Scientist: The target is a DUF3024 domain-containing protein from Gammaproteobacteria: MSQYTFPVTPQLNAISEFLSEAHARIQQNFTTINPVVGINQQMRASGIPADVITIDCLTSNRRILIILHDSTPDVARYQFGKRDRDPEKAYREIALNALTADQLYQWMGEYFSE

The starting binder is a nanobody, numbered sequentially along its chain: QVQLVESGGGSVQPGGSLRLSCVVSGYGFYIILLGWFRQVPGKGLEWVSGILGDGSSTYYADSVKGRFTISQDNAKNTVYLQMNSLKPEDTAMYYCAAFVLIRSRFRFLDYWGKGTQVTVSS

Here is the predicted structure of the unmutated complex.
């Protein structure tokens, strides 16, 4: 069963590969963290040229949300928050080329260990 | 429930301006991204512009860049589309839409207004 309803953008493809690597490293180095990655293309199905990535820690109810918008292909917007409430801070920006497997590993290890 | 109501449409001559409004009401949700779409008779929906729910970033289709501006009021419950230098090809029904997180269901959903007509003709 395909995980994607629409063509995968270069940005989504790159981050998905880095997420797979970072997730594997989290599983090697942490016993209490098993993040769940979701790719949501519902906006794209409605005609909005964007995808959402969620990285959830179900035990702590924490979430990293990443927005990839086609009109700004060199950056990602992200928030650290909880799965069931408004984030406390506005979206932050990171250059797409800085959102590496190492960066994602660091985000997950630090934010989900609290 | 989430409701979106558009207003501000009308008829103008080419080169004219209009300002559309979209009022968002309801409870229990967090807006991820708000946007405007338009539909020309006989064509599919075309995405026009979008704004992140906290107002921190705006996005535009190439066909409207430099002419249209999306903005949000301080209370974050009204989104505007300022349309300048209007052309006949901008004639369409304009819809507001929101991609939201429904907190009680841990789900993303989209909501749509019923649209407001914009007509640009000489």
């Amino acid at each position: 069963m395909s995980q994607y309803t629409f063509p995968v953008t270069p940005q989504l493809n790159a981050i998905s590969e880095f997420l797979s690597e970072a997730h594997a490293r989290i599983q090697q180095n942490f016993t209490t963290i098993n993040p769940v990655v979701g790719i949501n293309q519902q906006m794209r199905a409605s005609g909005i040229p964007a995808d959402v990535i969620t990285i959830d820690c179900l035990t702590s109810n924490r979430r990293i949300l990443i927005i990839l918008h086609d009109s700004t292909p060199d950056v990602a917007r992200y928030q650290f928050g909880k799965r069931d409430r408004d984030p406390e801070k506005a979206y932050r920006e990171i250059a797409l080329n800085a959102l590496t497997a190492d960066q994602l590993y660091q985000w997950m290890g630090e934010y989900f260990s609290e | 429930q989430v409701q979106l109501v558009e207003s501000g449409g009308g008829s103008v001559q080419p080169g004219g301006s209009l300002r559309l409004s979209c009022v968002v009401s309801g409870y229990g949700f967090y807006i991820i991204l708000l946007g405007w779409f338009r539909q020309v008779p006989g064509k599919g929906l075309e995405w026009v512009s979008g704004i992140l729910g906290d107002g921190s970033s705006t996005y535009y289709a190439d066909s409207v860049k430099g002419r249209f501006t999306i903005s949000q009021d301080n209370a974050k419950n009204t989104v505007y589309l300022q349309m300048n230098s209007l052309k006949p090809e901008d004639t369409a029904m304009y819809y507001c839409a929101a991609f939201v997180l429904i907190r009680s269901r841990f789900r993303f959903l989209d909501y749509w207004g019923k649209g407001t007509q914009v007509t640009v003709s000489s």

Where do they meet?

Colleague: At a target helix carrying Gln42 and Met43, strands bearing Arg63, His69 and Arg77, and loops around Ile48 and from Arg83 to Tyr91. All structures and binding effects here are computed, not measured.

Scientist: Could arginine in place of the binder's CDR2 Tyr59, with isoleucine in place of CDR3 Leu101, boost binding?

Colleague: No, predicted binding drops sharply. Tyr59 rests against target His69 and Thr72, while Leu101 only grazes the target. The mutant has no reliable pose, leaving the cause unclear.

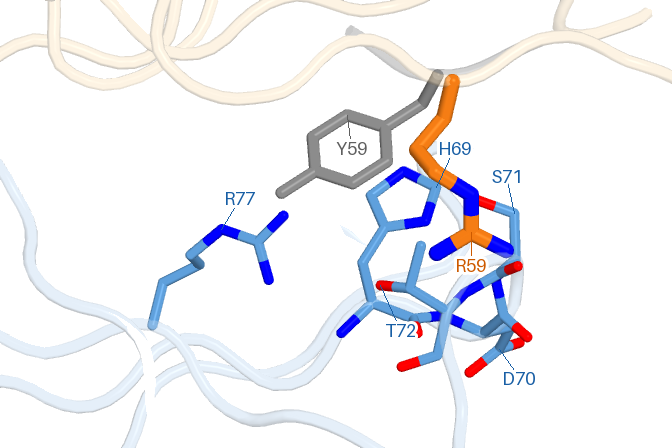
Arginine replacing Tyr59, overlaid on the earlier pose near target His69 and Thr72, with the old side chain gray, the new orange and the target blue. Dashes in these pictures mark polar contacts in a single prediction; only those that persist from model to model count as bonds in the text.

Scientist: What do aspartate in place of Phe99 and tyrosine in place of Phe106, both in CDR3, do to the complex?

Colleague: They weaken it greatly in the model, and no dependable pose emerges. Phe99 covers target Gln42 and Met43, and Phe106 meets Arg83 and Asp84. Burying a charge beside methionine may be costly.

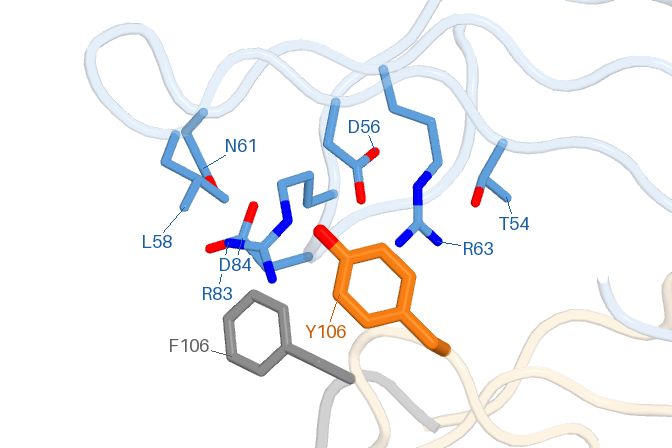
Tyrosine replacing Phe106, overlaid on the earlier pose near target Arg83 and Asp84.

Scientist: How does a CDR3 mutant with lysine in place of Arg103 and leucine in place of Phe108 stack up?

Colleague: Roughly level in predicted binding, so the template stays. Lysine preserves the salt bridge to target Asp86. Leucine trades target Thr54, Leu65 and a backbone hydrogen bond to Gln42 for packing against Asn40, Gln42 and Val52.

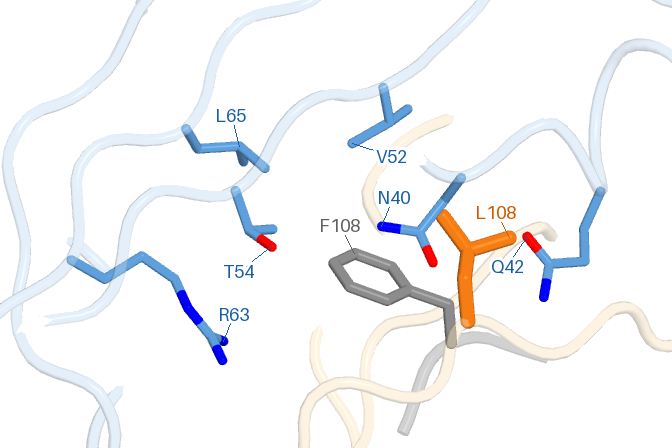
Leucine replacing Phe108 near target Asn40, Gln42 and Val52.

Scientist: Would tyrosine in place of CDR1 Leu33, with serine in place of CDR3 Leu109, strengthen the grip?

Colleague: Yes, the predicted gain is large, and this becomes the template. Leu33 reaches only target Met43, whereas tyrosine adds Ile48 and His69, hydrogen-bonding to the latter. Position 109 hardly touches the target either way, so the ring plausibly helps, though the edits aren't separated.

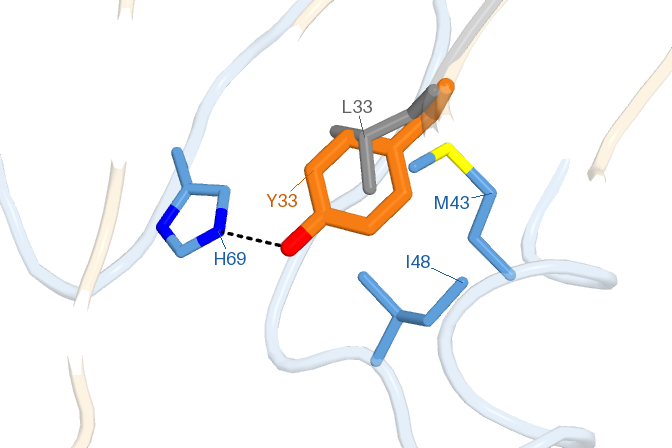
Tyrosine replacing Leu33 near target Met43, Ile48 and His69.

Scientist: What's the outcome of arginine in place of Tyr59 with glutamate in place of Leu101?

Colleague: A steep predicted reduction. Arginine keeps the packing and adds hydrogen bonds to target Ser71 and Thr72, and glutamate forms a salt bridge with target Arg63. Those contacts don't explain the loss, though new polar pairs may not repay the cost of shedding water.

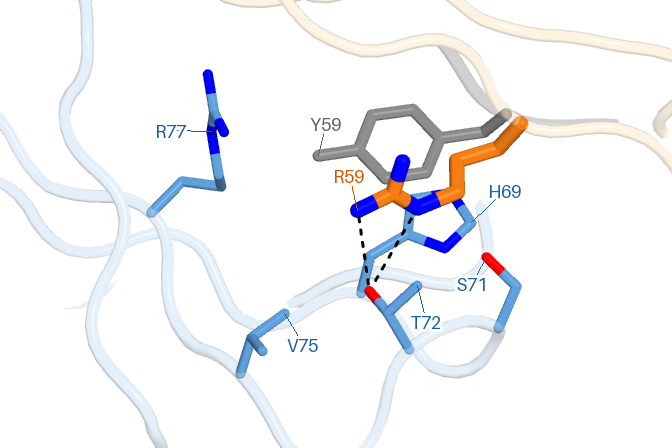
Arginine replacing Tyr59 near target His69, Ser71 and Thr72.

Scientist: Would threonine in place of CDR2 Leu52, with tyrosine in place of Phe99, mature affinity?

Colleague: No, predicted affinity erodes badly, with no trustworthy pose. Leu52 lies against target Arg77 and Tyr91, which threonine may be too short to cover. Tyrosine might also put its hydroxyl somewhere unfavorable near target Met43.

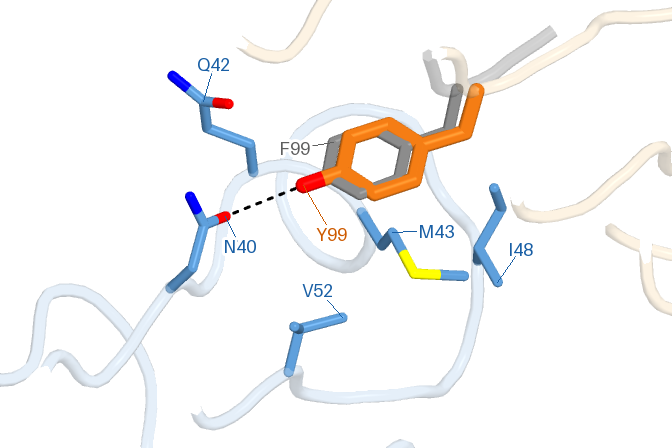
Tyrosine replacing Phe99 near target Gln42 and Met43.

Scientist: Could phenylalanine in place of Leu52 and threonine in place of Ser56, both in CDR2, boost binding?

Colleague: No, binding likely falls a long way. Phenylalanine keeps leucine's partners and adds target Ile67, but threonine loses serine's hydrogen bond to target Arg77. That loss or crowding by the ring could be responsible.

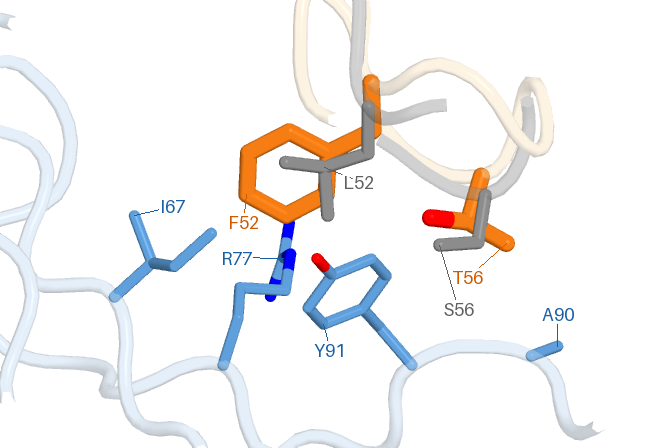
Phenylalanine replacing Leu52 and threonine replacing Ser56 near target Ile67, Arg77 and Tyr91.

Scientist: What do threonine in place of Tyr59 and valine in place of Phe99 do to the complex?

Colleague: They are predicted to weaken it severely, and its pose becomes uncertain. Both swap rings for short branched side chains, probably leaving target His69 and Met43 less covered.

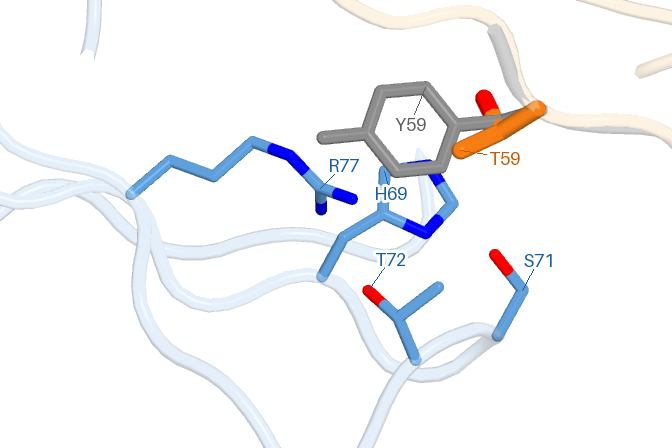
Threonine replacing Tyr59 near target His69 and Thr72.

Scientist: How does isoleucine in place of Leu101, with lysine in place of Arg103, compare?

Colleague: Ahead in predicted binding, so both edits join the template. Lysine holds the salt bridge to target Asp86 and adds packing on Asp84 and Arg85. Isoleucine stays peripheral, while the binder's Phe99 shifts from target Gln42 toward Ser46 and Ile48. Isoleucine's presence here suggests Arg59 was the problem in the first mutant.

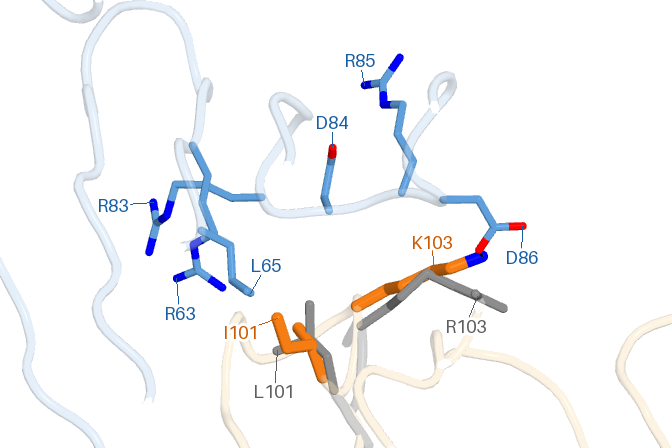
Lysine replacing Arg103 and isoleucine replacing Leu101 near target Arg63, Arg85 and Asp86.

Scientist: Would alanine in place of CDR1 Tyr30, with asparagine in place of CDR2 Asp54, strengthen the grip?

Colleague: No, the modelled grip is far weaker. Tyr30 lies along target Arg85, Asp86 and Pro87, a stretch alanine scarcely reaches. Asparagine gives up aspartate's packing on target Ala90 and Tyr91, and its hydrogen bond moves from the backbone of Tyr91 to that of Pro87.

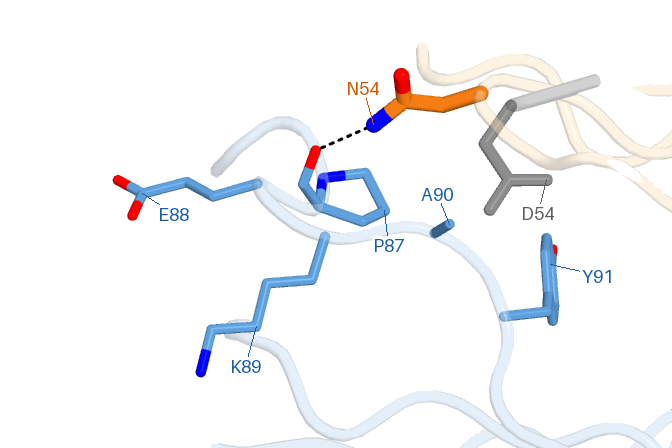
Asparagine replacing Asp54 near target Pro87, Ala90 and Tyr91.

Scientist: What's the outcome of glycine in place of Phe106 with leucine in place of Phe108?

Colleague: A predicted improvement, and both carry forward. Glycine gives up packing on target Arg83 and Asp84 but makes a backbone hydrogen bond to Arg63. Leucine keeps target Asn40, exchanging Val52 and Thr54 for Gln42. The binder's Tyr30, Ile32 and Arg105 also gain hydrogen bonds involving backbone, so less bulk may let the loops settle closer.

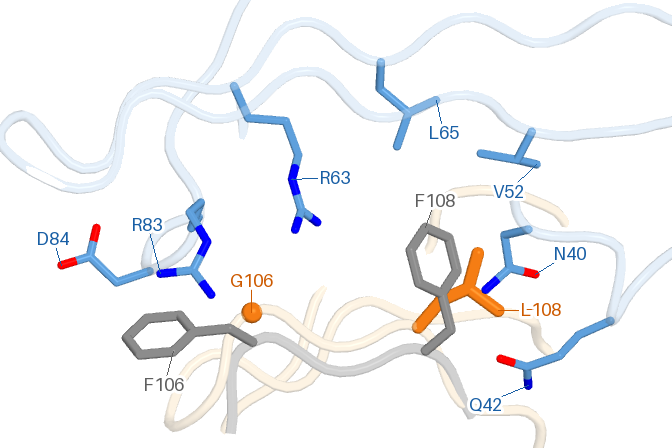
Leucine replacing Phe108 and glycine replacing Phe106 near target Asn40, Gln42 and Arg63.

Scientist: Would valine in place of CDR2 Gly53, with arginine in place of Ser109, mature affinity?

Colleague: No, expected affinity erodes heavily. Before and after, these positions merely brush target Tyr91 and Gln42, respectively. The binder's Leu108 loses Gln42, but the contacts explain little. Valine may strain a backbone that suits glycine.

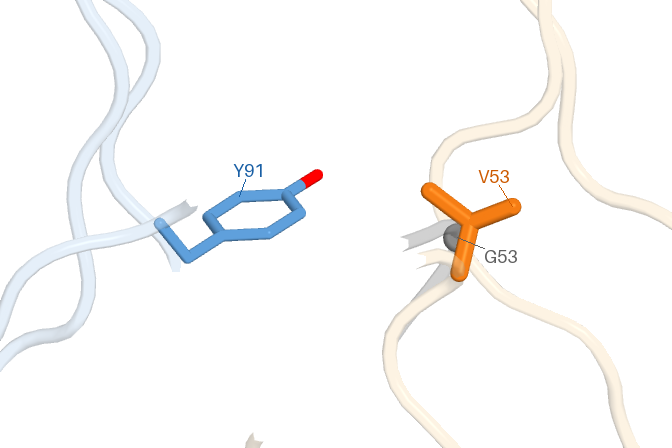
Valine replacing Gly53 near target Tyr91.

Scientist: Could arginine in place of Tyr33 and isoleucine in place of Tyr59 boost binding?

Colleague: No, predicted binding is much poorer, without a credible pose. Arginine would bring charge to the nonpolar target Met43 and Ile48, and isoleucine removes the ring lying against target His69. Either could hurt.

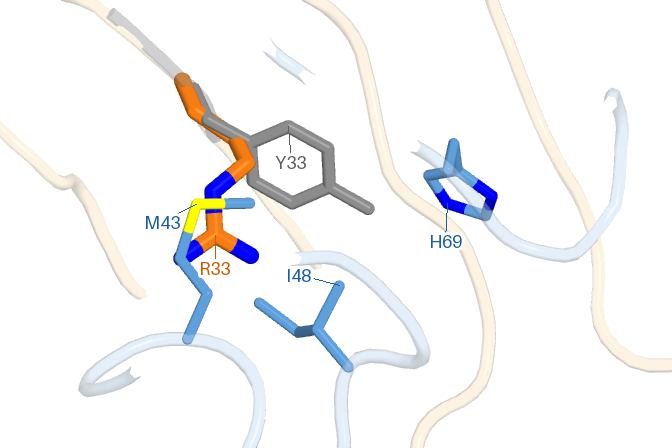
Arginine replacing Tyr33, overlaid on the earlier pose near target Met43, Ile48 and His69.

Scientist: What do valine in place of Gly53 and tyrosine in place of Lys103 do to the complex?

Colleague: They weaken it markedly, by prediction. Tyrosine keeps lysine's packing, but a hydrogen bond replaces the salt bridge to target Asp86, and the binder's bonds to target Lys82 and Arg83 disappear. Valine again only skims target Tyr91 and may share the blame.

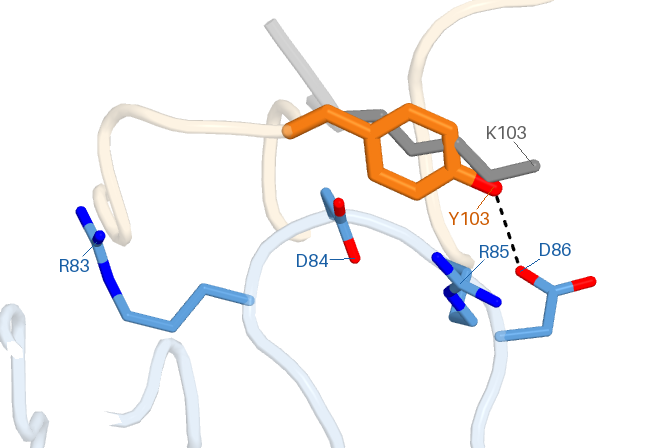
Tyrosine replacing Lys103 near target Asp84, Arg85 and Asp86.

Scientist: How does glutamate in place of Tyr30, with isoleucine in place of Ser109, stack up?

Colleague: Behind the template in predicted binding. Glutamate retains only target Pro87, losing Arg85, Asp86 and the hydrogen bond to Lys82's backbone. Nearby Asp86 may repel it. Isoleucine finds no lasting partner.

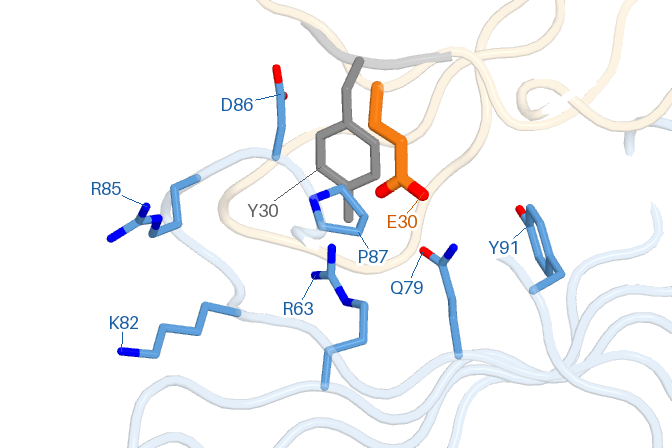
Glutamate replacing Tyr30 near target Lys82, Asp86 and Pro87.

Scientist: Would phenylalanine in place of both CDR1 Ile32 and Leu52 strengthen the grip?

Colleague: No, the predicted grip weakens greatly. Position 32 loses target Leu65 and its backbone hydrogen bond to Tyr91. Position 52 keeps target Arg77 and Tyr91, but both rings now press on Ile67, suggesting crowding.

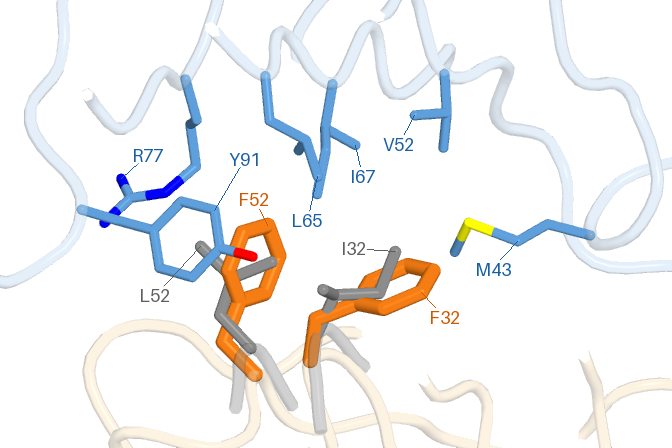
Phenylalanine replacing Ile32 and Leu52 near target Leu65, Ile67 and Tyr91.

Scientist: Which design is best overall?

Colleague: The one with Tyr33, Ile101, Lys103, Gly106, Leu108 and Ser109, predicted to bind far better than the start, with a confidently modelled interface: QVQLVESGGGSVQPGGSLRLSCVVSGYGFYIIYLGWFRQVPGKGLEWVSGILGDGSSTYYADSVKGRFTISQDNAKNTVYLQMNSLKPEDTAMYYCAAFVIIKSRGRLSDYWGKGTQVTVSS

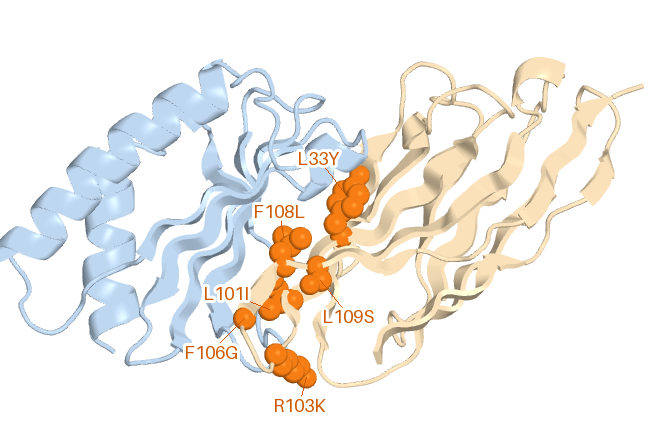
The final complex, target pale blue and binder pale orange, with side chains that differ from the start as orange spheres.

Scientist: So what does this target want from a binder?

Colleague: The predictions favor aromatic rings at binder positions 33 and 99 over target Met43 and Ile48, at 59 against His69, and at 30 along Arg85 to Pro87. Framework Phe37 and Trp47 also cover target Ile48. They favor the binder's aliphatic Ile32 and Leu52, Asp54 bonded to target Tyr91's backbone, and a positive charge at 103 facing target Asp86. In CDR3, glycine at 106 with leucine at 108 is preferred to two phenylalanines.

They disfavor shrinking or charging the rings at 30, 33, 59 and 99, and adding bulk at 32, 52, 53 or 109. Since the edits come in pairs, each single-position preference remains an inference.